# Sequence variants of a nanobody against a DUF4224 protein

The starting design was a 120-residue nanobody (VHH) that sat with all three CDR loops against a DUF4224 domain-containing protein from Comamonadaceae.

Target sequence: MAVASPFLTEAEIDQLTSPVKQHAAQARRLCALLGVKDLPRRPDGLPIVGRALAEERLNQVGSKRPASNAFNWSK

Starting nanobody: QVQLVESGGGLVQAGGSLRLSCAASGSTDNILGTGWYRQAPGKQRELVAAIRFLGSTNYGDFVKGRFTISRGNAKNTVYLQMNSLSVEDTAVYYCAATKLRFDGSTTYYWGQGTQVTVSS

Predicted structure:
């Protein structure tokens, strides 16, 4: 593919939710990170996360003004 | 616990190039983003470039396409390729990383900095 998958991969989900490996627990963590109530799941339990939504939400979290010893992603 | 170590700084003539590296060690799996700030004497620290977990990038306005941030494959290393350097780019360059906590909040880490000096 010339571009990234439209959904987060299992590896990306595992990395974001490390050290949590149980898919139900991963889904709860992703819901908190993304600010959503629930996420759809594959038959094997892996959370289904749209890449566009994840990117939008992660950019917002990363661009908030943090504590004094951090830096501002947006400016 | 994340430790960040910068390298690649030094003296370079105006118009030249440098490649900075930031190696992260420790608990690096859930880093939301890694980036570079710089600080010249008497000036405030300013954002140079950042790369976020999913690959999006952000640059300070002064960069104007001269610098490129990138990430190594499986290594926890982030690079800053700096081209067309000018004397105004002389500063200490700091690597910084944002890490996601379990409760959804964020934690921030800073490297010790690497000096970049551009001579005319």
């Amino acid at each position: 593919m010339a571009v990234a998958s439209p959904f987060l991969t299992e590896a990306e989900i595992d990395q974001l939710t490390s050290p949590v490996k149980q898919h139900a627990a991963q889904a709860r963590r992703l819901c908190a990170l993304l600010g959503v109530k629930d996420l759809p799941r594959r038959p094997d339990g892996l959370p289904i996360v749209g890449r566009a939504l994840a990117e939008e939400r992660l950019n917002q979290v990363g661009s908030k003004r943090p504590a004094s010893n951090a830096f501002n992603w947006s400016k | 616990q994340v430790q960040l170590v910068e390298s690649g700084g030094g003296l370079v003539q105006a118009g030249g190039s440098l490649r900075l590296s930031c190696a992260a060690s420790g608990s690096t799996d859930n880093i939301l983003g890694t980036g570079w700030y710089r600080q010249a004497p008497g000036k405030q620290r300013e954002l140079v470039a950042a790369i976020r977990f999913l690959g999006s990038t952000n640059y300070g306005d002064f960069v104007k396409g001269r610098f490129t941030i990138s990430r190594g494959n499986a290594k926890n290393t982030v690079y800053l390729q700096m081209n067309s350097l000018s004397v105004e780019d002389t500063a200490v360059y700091y690597c910084a990383a944002t890490k996601l906590r379990f409760d959804g909040s964020t934690t921030y880490y800073w490297g010790q900095g690497t000096q970049v000096t551009v001579s005319s």

Numbering runs sequentially along each chain, with no antibody scheme. In CDR1, Asp29 hydrogen-bonded to target Gln15 and Ser18, and Leu32 rested on target Leu58. In CDR2, Phe53 and Leu54 lay against a largely helical surface, while Arg52 and Ser56 hydrogen-bonded to target Asn59. CDR3 reached target Arg29, Leu33 and Trp73. Every structure and binding effect described here was computed, not measured.

## Trial 1: Ser56 and Phe102

Histidine in place of Ser56 and tyrosine in place of Phe102 in the binder were expected to lower affinity. The start remained the incumbent, meaning the best design so far.

Ser56 had bonded to target Asn59, and Phe102 had leaned on target Arg29. The variant could not be placed reliably, so either the bulkier histidine or the added hydroxyl could have been responsible.

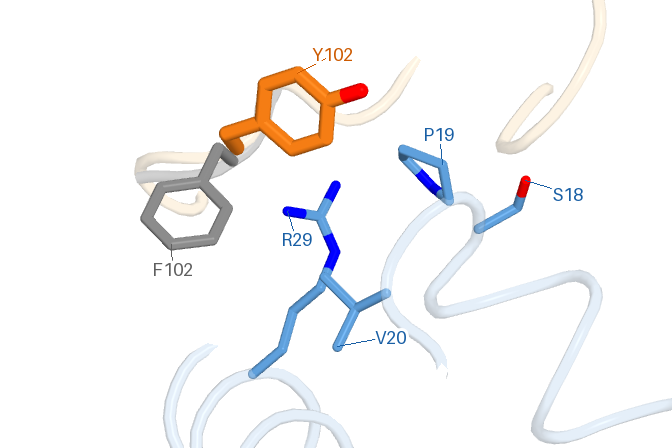
Tyrosine (orange) in place of binder Phe102 (gray), with target Ser18, Pro19, Val20 and Arg29 in blue. These views use one predicted model apiece and draw its polar contacts as dashes; some don't hold up in repeat predictions, and the text doesn't count them.

## Trial 2: Asp29 and Tyr108

With glycine in place of Asp29 and methionine in place of Tyr108, the binder roughly matched the incumbent in predicted affinity. Neither mutation was kept.

Glycine gave up the hydrogen bonds to target Gln15 and Ser18. Methionine settled against target Asn69, Ala70 and Phe71, where tyrosine had found no lasting contact. The pose shifted, bringing binder Ala50 onto target Phe71 and binder Arg52 onto target Trp73, so gains and losses may have cancelled.

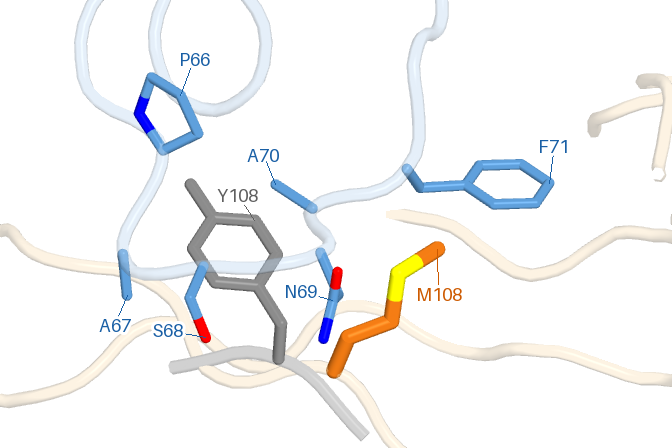
Methionine in place of binder Tyr108, with target residues Pro66 through Phe71.

## Trial 3: Leu54

The variant with valine in place of Leu54 was predicted to bind less tightly than the incumbent and was dropped.

Leucine had nestled among target Leu8, Ala54, Glu55 and Leu58, whereas valine gave no dependable pose. Being shorter and branched close to the backbone, valine probably could not fill that mostly nonpolar patch.

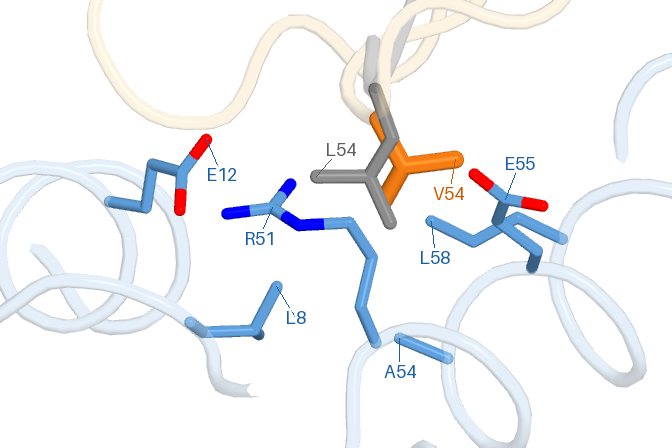
Valine in place of binder Leu54, with target Leu8, Ala54, Glu55 and Leu58.

## Trial 4: Leu54 and Tyr108

What phenylalanine in place of Leu54 and tryptophan in place of Tyr108 produced was essentially unaltered predicted binding, so the incumbent stayed.

Phenylalanine covered the same target residues as leucine, suggesting that the patch had room for a larger hydrophobe. Tryptophan reached target Trp73, while binder Phe53 lost touch with target Glu12.

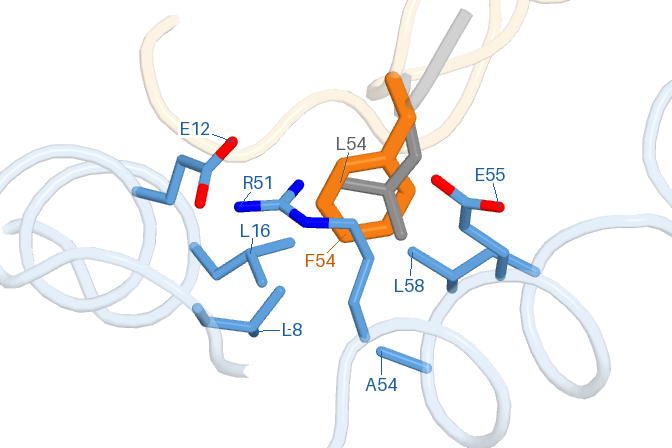
Phenylalanine in place of binder Leu54, with target Leu8, Ala54, Glu55 and Leu58.

## Trial 5: Arg52 and Tyr108

Tryptophan in place of Arg52, with valine in place of Tyr108, seemed to diminish computed affinity, and both were discarded.

Arg52 had rested against target Asn59 and hydrogen-bonded to it, something a rigid indole might struggle to reproduce. Tyr108 had no steady contact to lose, making position 52 the likelier cause, although no trustworthy pose emerged to confirm it.

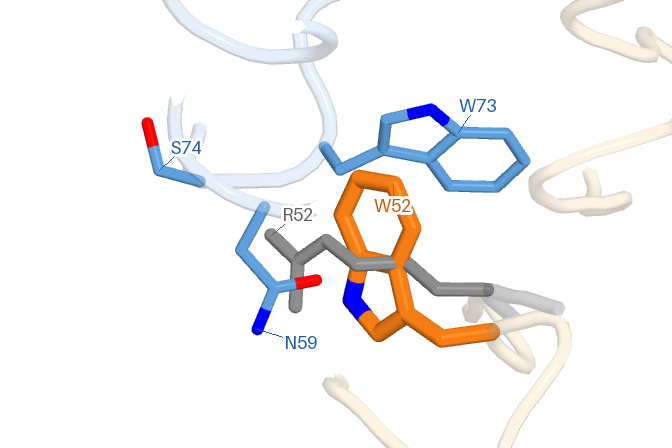
Tryptophan in place of binder Arg52, with target Asn59, Trp73 and Ser74.

## Trial 6: Thr34 and Arg52

Alanine in place of Thr34 and lysine in place of Arg52 were expected to lower the binder's affinity and were not adopted.

Thr34 had only grazed target Trp73. Lysine keeps arginine's charge but lacks its flat guanidinium group, so charge alone may not have sustained the bond to target Asn59. With the pose uncertain, the alanine could not be ruled out.

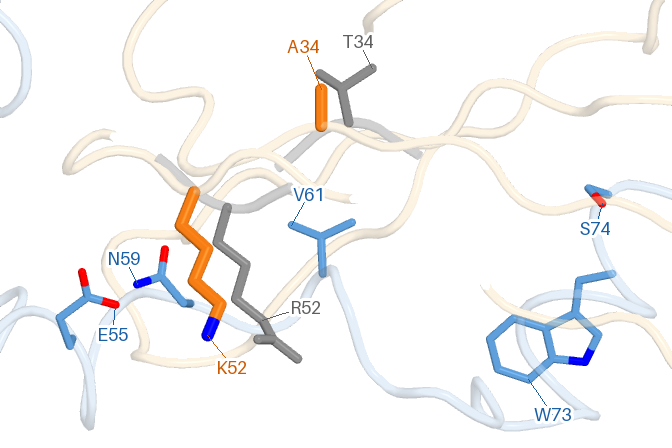
Lysine in place of binder Arg52 and alanine in place of binder Thr34, with target Asn59, Val61 and Trp73.

## Trial 7: Arg52 and Tyr108

Carrying glycine in place of Arg52 and phenylalanine in place of Tyr108, the binder underperformed the incumbent in the predictions and was set aside.

No clear binding geometry emerged. Glycine removed the whole side chain that had engaged target Asn59, while phenylalanine merely removed a hydroxyl from a residue with no firm contact. Suspicion again fell on losing the arginine.

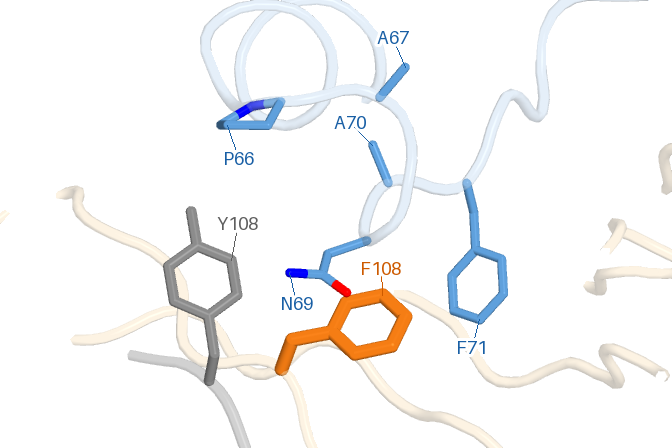
Phenylalanine in place of binder Tyr108, with target Asn69, Ala70 and Phe71.

## Trial 8: Gly104

The variant with phenylalanine in place of Gly104 was predicted to bind far more tightly and became the incumbent.

Glycine had made no lasting contact, but the new CDR3 ring lay against target Arg29, Ala32 and Leu33. Burying those nonpolar side chains and the arginine's aliphatic stem plausibly drove the gain. The pose also shifted, adding hydrogen bonds from binder Asn30 to the target backbone at Gln15 and Leu16, and from binder Arg52 to the backbone of target Trp73.

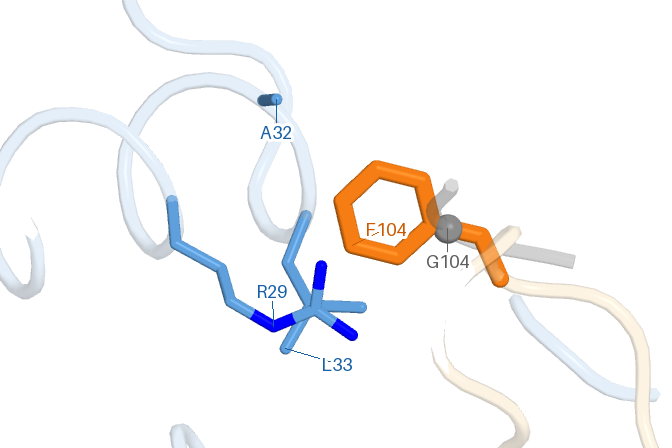
Phenylalanine in place of binder Gly104, with target Arg29, Ala32 and Leu33.

## Trial 9: Arg52

What histidine in place of Arg52 produced was much weaker predicted binding, so arginine stayed.

Histidine still touched target Trp73 but lost the hydrogen bonds to its backbone and to target Asn59. As a lone mutation, this tied the loss directly to position 52, where histidine was probably too short to bridge those partners.

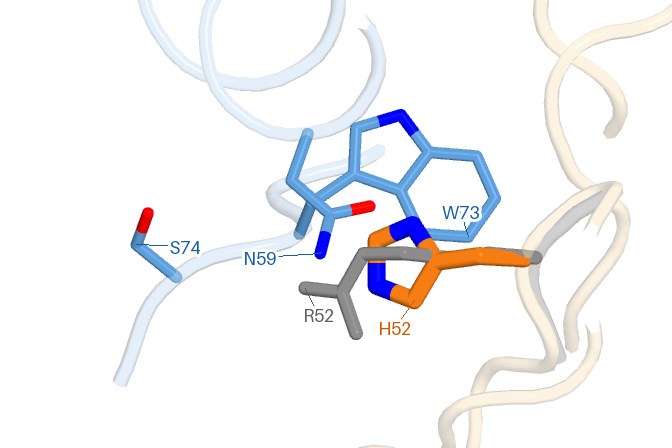
Histidine in place of binder Arg52, with target Asn59, Trp73 and Ser74.

## Trial 10: Asn30 and Leu54

Leucine in place of Asn30, with phenylalanine in place of Leu54, appeared to diminish modelled affinity. Neither was carried forward.

Leu30 rested on target Leu16 but lost asparagine's hydrogen bonds to the target backbone. Phe54 kept the old contacts and added target Glu12, while binder Phe53 traded that residue for target Leu58. Binder Leu100 and Arg101 let go of target Leu33 and Arg29, respectively. Since Phe54 had seemed tolerable earlier, the missing amide was the likelier cause.

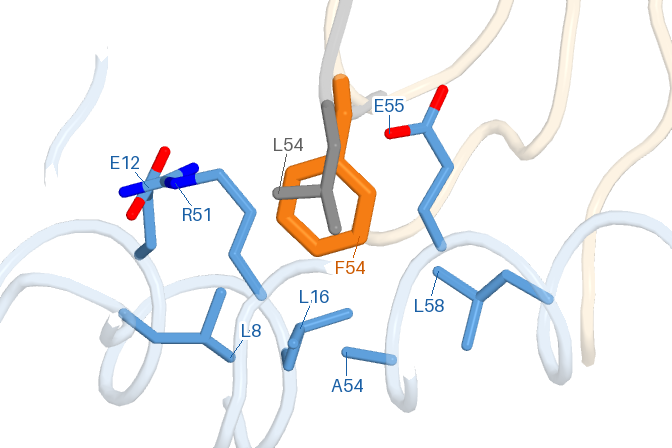
Phenylalanine in place of binder Leu54, with target Leu8, Glu12, Ala54, Glu55 and Leu58.

## Trial 11: Leu32

Tyrosine in place of Leu32 in the binder was expected to lower affinity sharply and was rejected.

In the incumbent, Leu32 sat against target Val61. The variant had no convincing pose, perhaps because a long aromatic side chain could not fit a space suited to leucine.

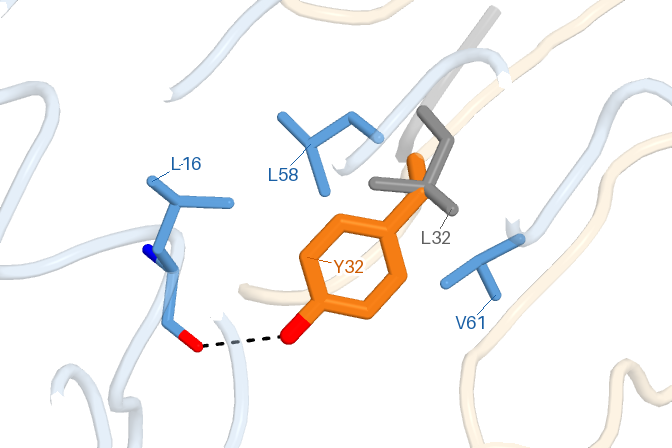
Tyrosine in place of binder Leu32, with target Leu16, Leu58 and Val61.

## Trial 12: Ala97 and Thr106

With methionine in place of Ala97 and asparagine in place of Thr106, predicted affinity stood about level with that of the incumbent, which was retained.

Position 97 only brushed target Phe71 before and after. Position 106 went from skimming target Val61 and Arg65 to skimming Val61 and Gly62. Neither seemed engaged enough for these changes to matter.

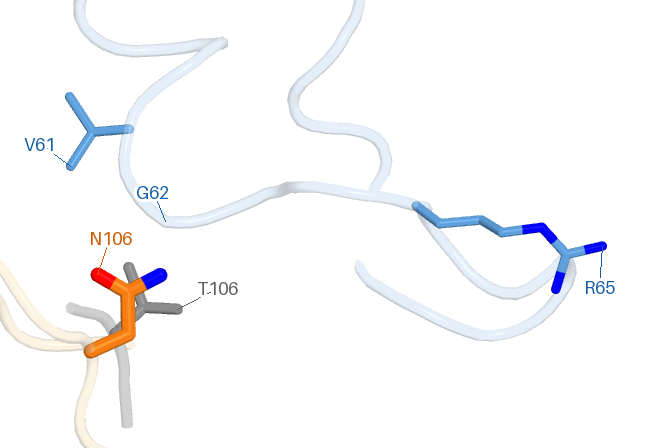
Asparagine in place of binder Thr106, with target Val61, Gly62 and Arg65.

## Trial 13: Thr34 and Tyr108

The variant with tyrosine in place of Thr34 and leucine in place of Tyr108 was predicted to bind more tightly and took over as incumbent.

Tyr108 had been resting on target Ala70, whereas leucine met target Asn69 and Phe71, possibly a better hydrophobic fit. Position 34 remained marginal, still grazing target Phe71, and binder Phe102 lost contact with target Pro19 and Val20. Neither mutation was tried alone, so the credit belonged to the pair.

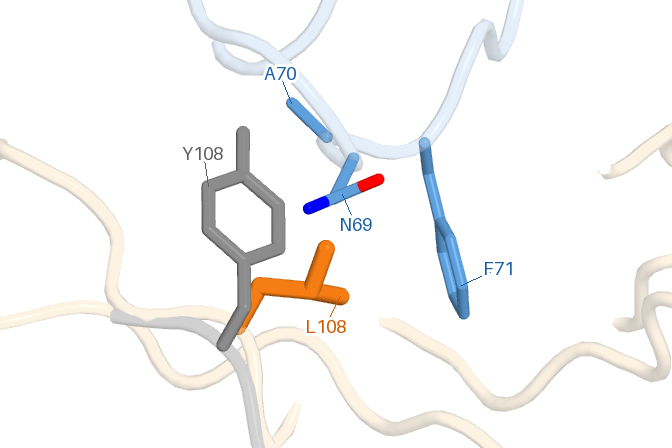
Leucine in place of binder Tyr108, with target Asn69, Ala70 and Phe71.

## Trial 14: Leu108

What glutamine in place of Leu108 produced was little change in predicted binding, and leucine was kept.

The polar side chain gave up leucine's packing and only skirted target Ser68, Asn69 and Ala70, while binder Leu32 picked up target Trp73. Either that compensated, or the packing at position 108 had contributed little.

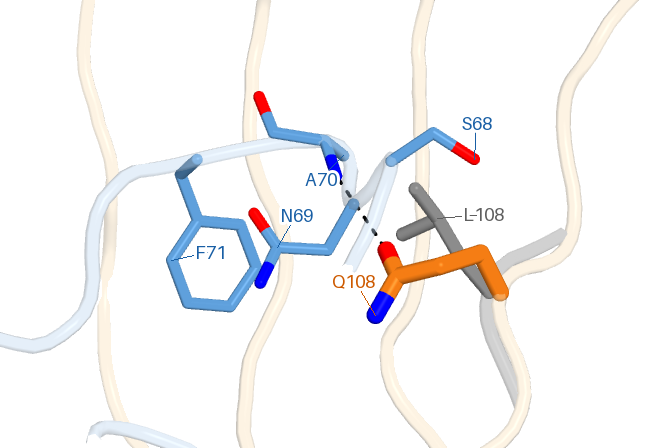
Glutamine in place of binder Leu108, with target residues Ser68 through Phe71.

## Trial 15: Phe53 and Asn58

Serine in place of Phe53, with glutamine in place of Asn58, seemed to diminish computed affinity greatly, leaving the incumbent unchanged.

The Phe53 ring had covered target Glu12, Gln15 and Leu16, a helical surface that serine scarcely reached. Binder Asn58 had been peripheral and glutamine made no steady contact, so the lost ring probably mattered more. Binder Leu32 also left target Val61. New hydrogen bonds to target Arg51 and Glu55 and a contact with target Pro19 did not make up the difference.

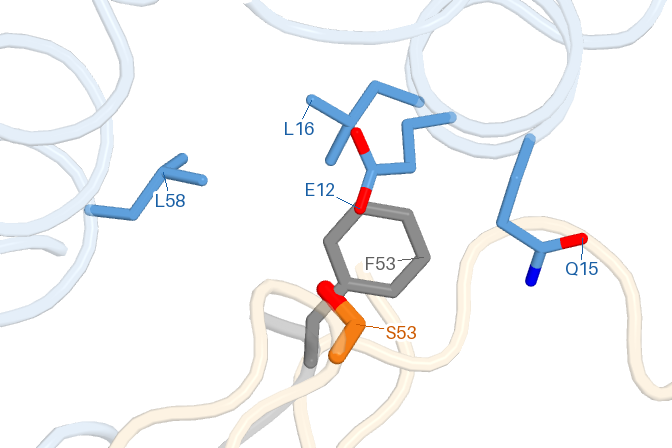
Serine in place of binder Phe53, with target Glu12, Gln15, Leu16 and Leu58.

## Trial 16: Leu32 and Phe53

Phenylalanine in place of Leu32 and methionine in place of Phe53 were expected to lower the binder's affinity steeply, and both were dropped.

The complex could not be modelled with confidence. A ring at position 32 may have crowded target Val61, as suspected for tyrosine, and flexible methionine may have covered target Glu12, Gln15 and Leu16 poorly. The two effects could not be separated.

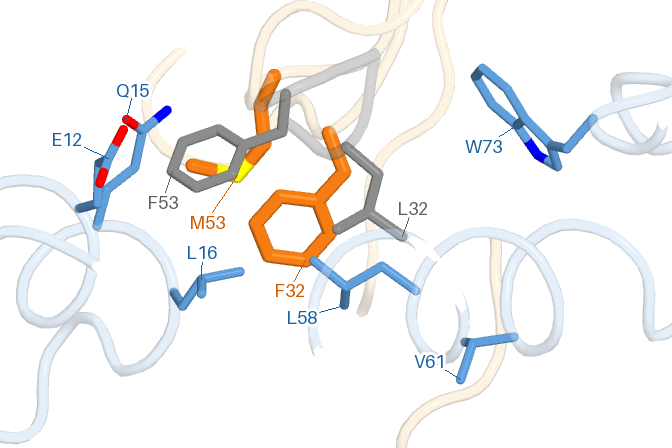
Methionine in place of binder Phe53 and phenylalanine in place of binder Leu32, with target Glu12, Gln15, Leu16 and Val61.

## Trial 17: Gly35 and Thr98

With leucine in place of Gly35 and lysine in place of Thr98, the binder outperformed the incumbent in predicted affinity, and both mutations were kept.

Glycine had hardly reached target Phe71, whereas leucine pressed against target Trp73. Thr98 had touched both rings, but lysine lay against Phe71 alone, presumably through its long aliphatic stem. Binder Tyr37 and Ala96 lost their contacts with target Phe71. Together, the mutations may have fitted the two rings better.

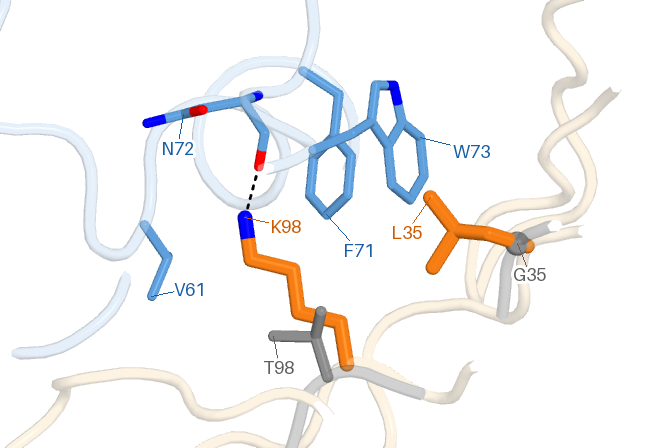
Lysine in place of binder Thr98 and leucine in place of binder Gly35, with target Val61, Phe71, Asn72 and Trp73.

## The best design and what the target favors

The best design carried Tyr34, Leu35, Lys98, Phe104 and Leu108. It had a confidently modelled interface and was predicted to bind far better than the start.

Final nanobody: QVQLVESGGGLVQAGGSLRLSCAASGSTDNILGYLWYRQAPGKQRELVAAIRFLGSTNYGDFVKGRFTISRGNAKNTVYLQMNSLSVEDTAVYYCAAKKLRFDFSTTLYWGQGTQVTVSS

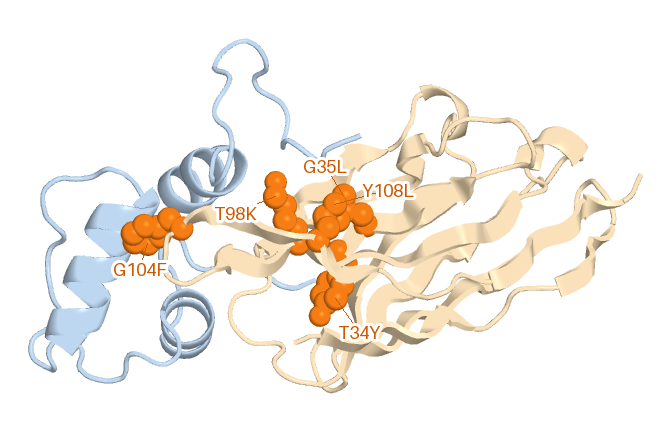
The whole final complex, with the target pale blue, the binder pale orange and side chains that differ from the start as orange spheres.

The predictions favored substantial hydrophobic side chains against the target's helices. Binder Phe104, the one large gain traced to a single mutation, covered target Arg29, Ala32 and Leu33. Binder Phe53 covered target Glu12, Gln15 and Leu16, position 54 suited leucine or possibly phenylalanine, and position 32 suited leucine beside target Val61.

They also favored polar anchors with the reach and geometry to form hydrogen bonds: binder Arg52 for target Asn59, and probably binder Asn30 for the target backbone around Gln15 and Leu16. Near target Phe71 and Trp73, binder Leu35 with Lys98 and Tyr34 with Leu108 helped as pairs, although position 108 was fairly permissive.

The changes to avoid, by these predictions, were replacing binder Arg52, putting an aromatic ring at position 32 and shortening Leu54 to valine. On the less direct evidence of paired mutations, the same went for giving up the binder's Phe53 ring or Asn30 amide.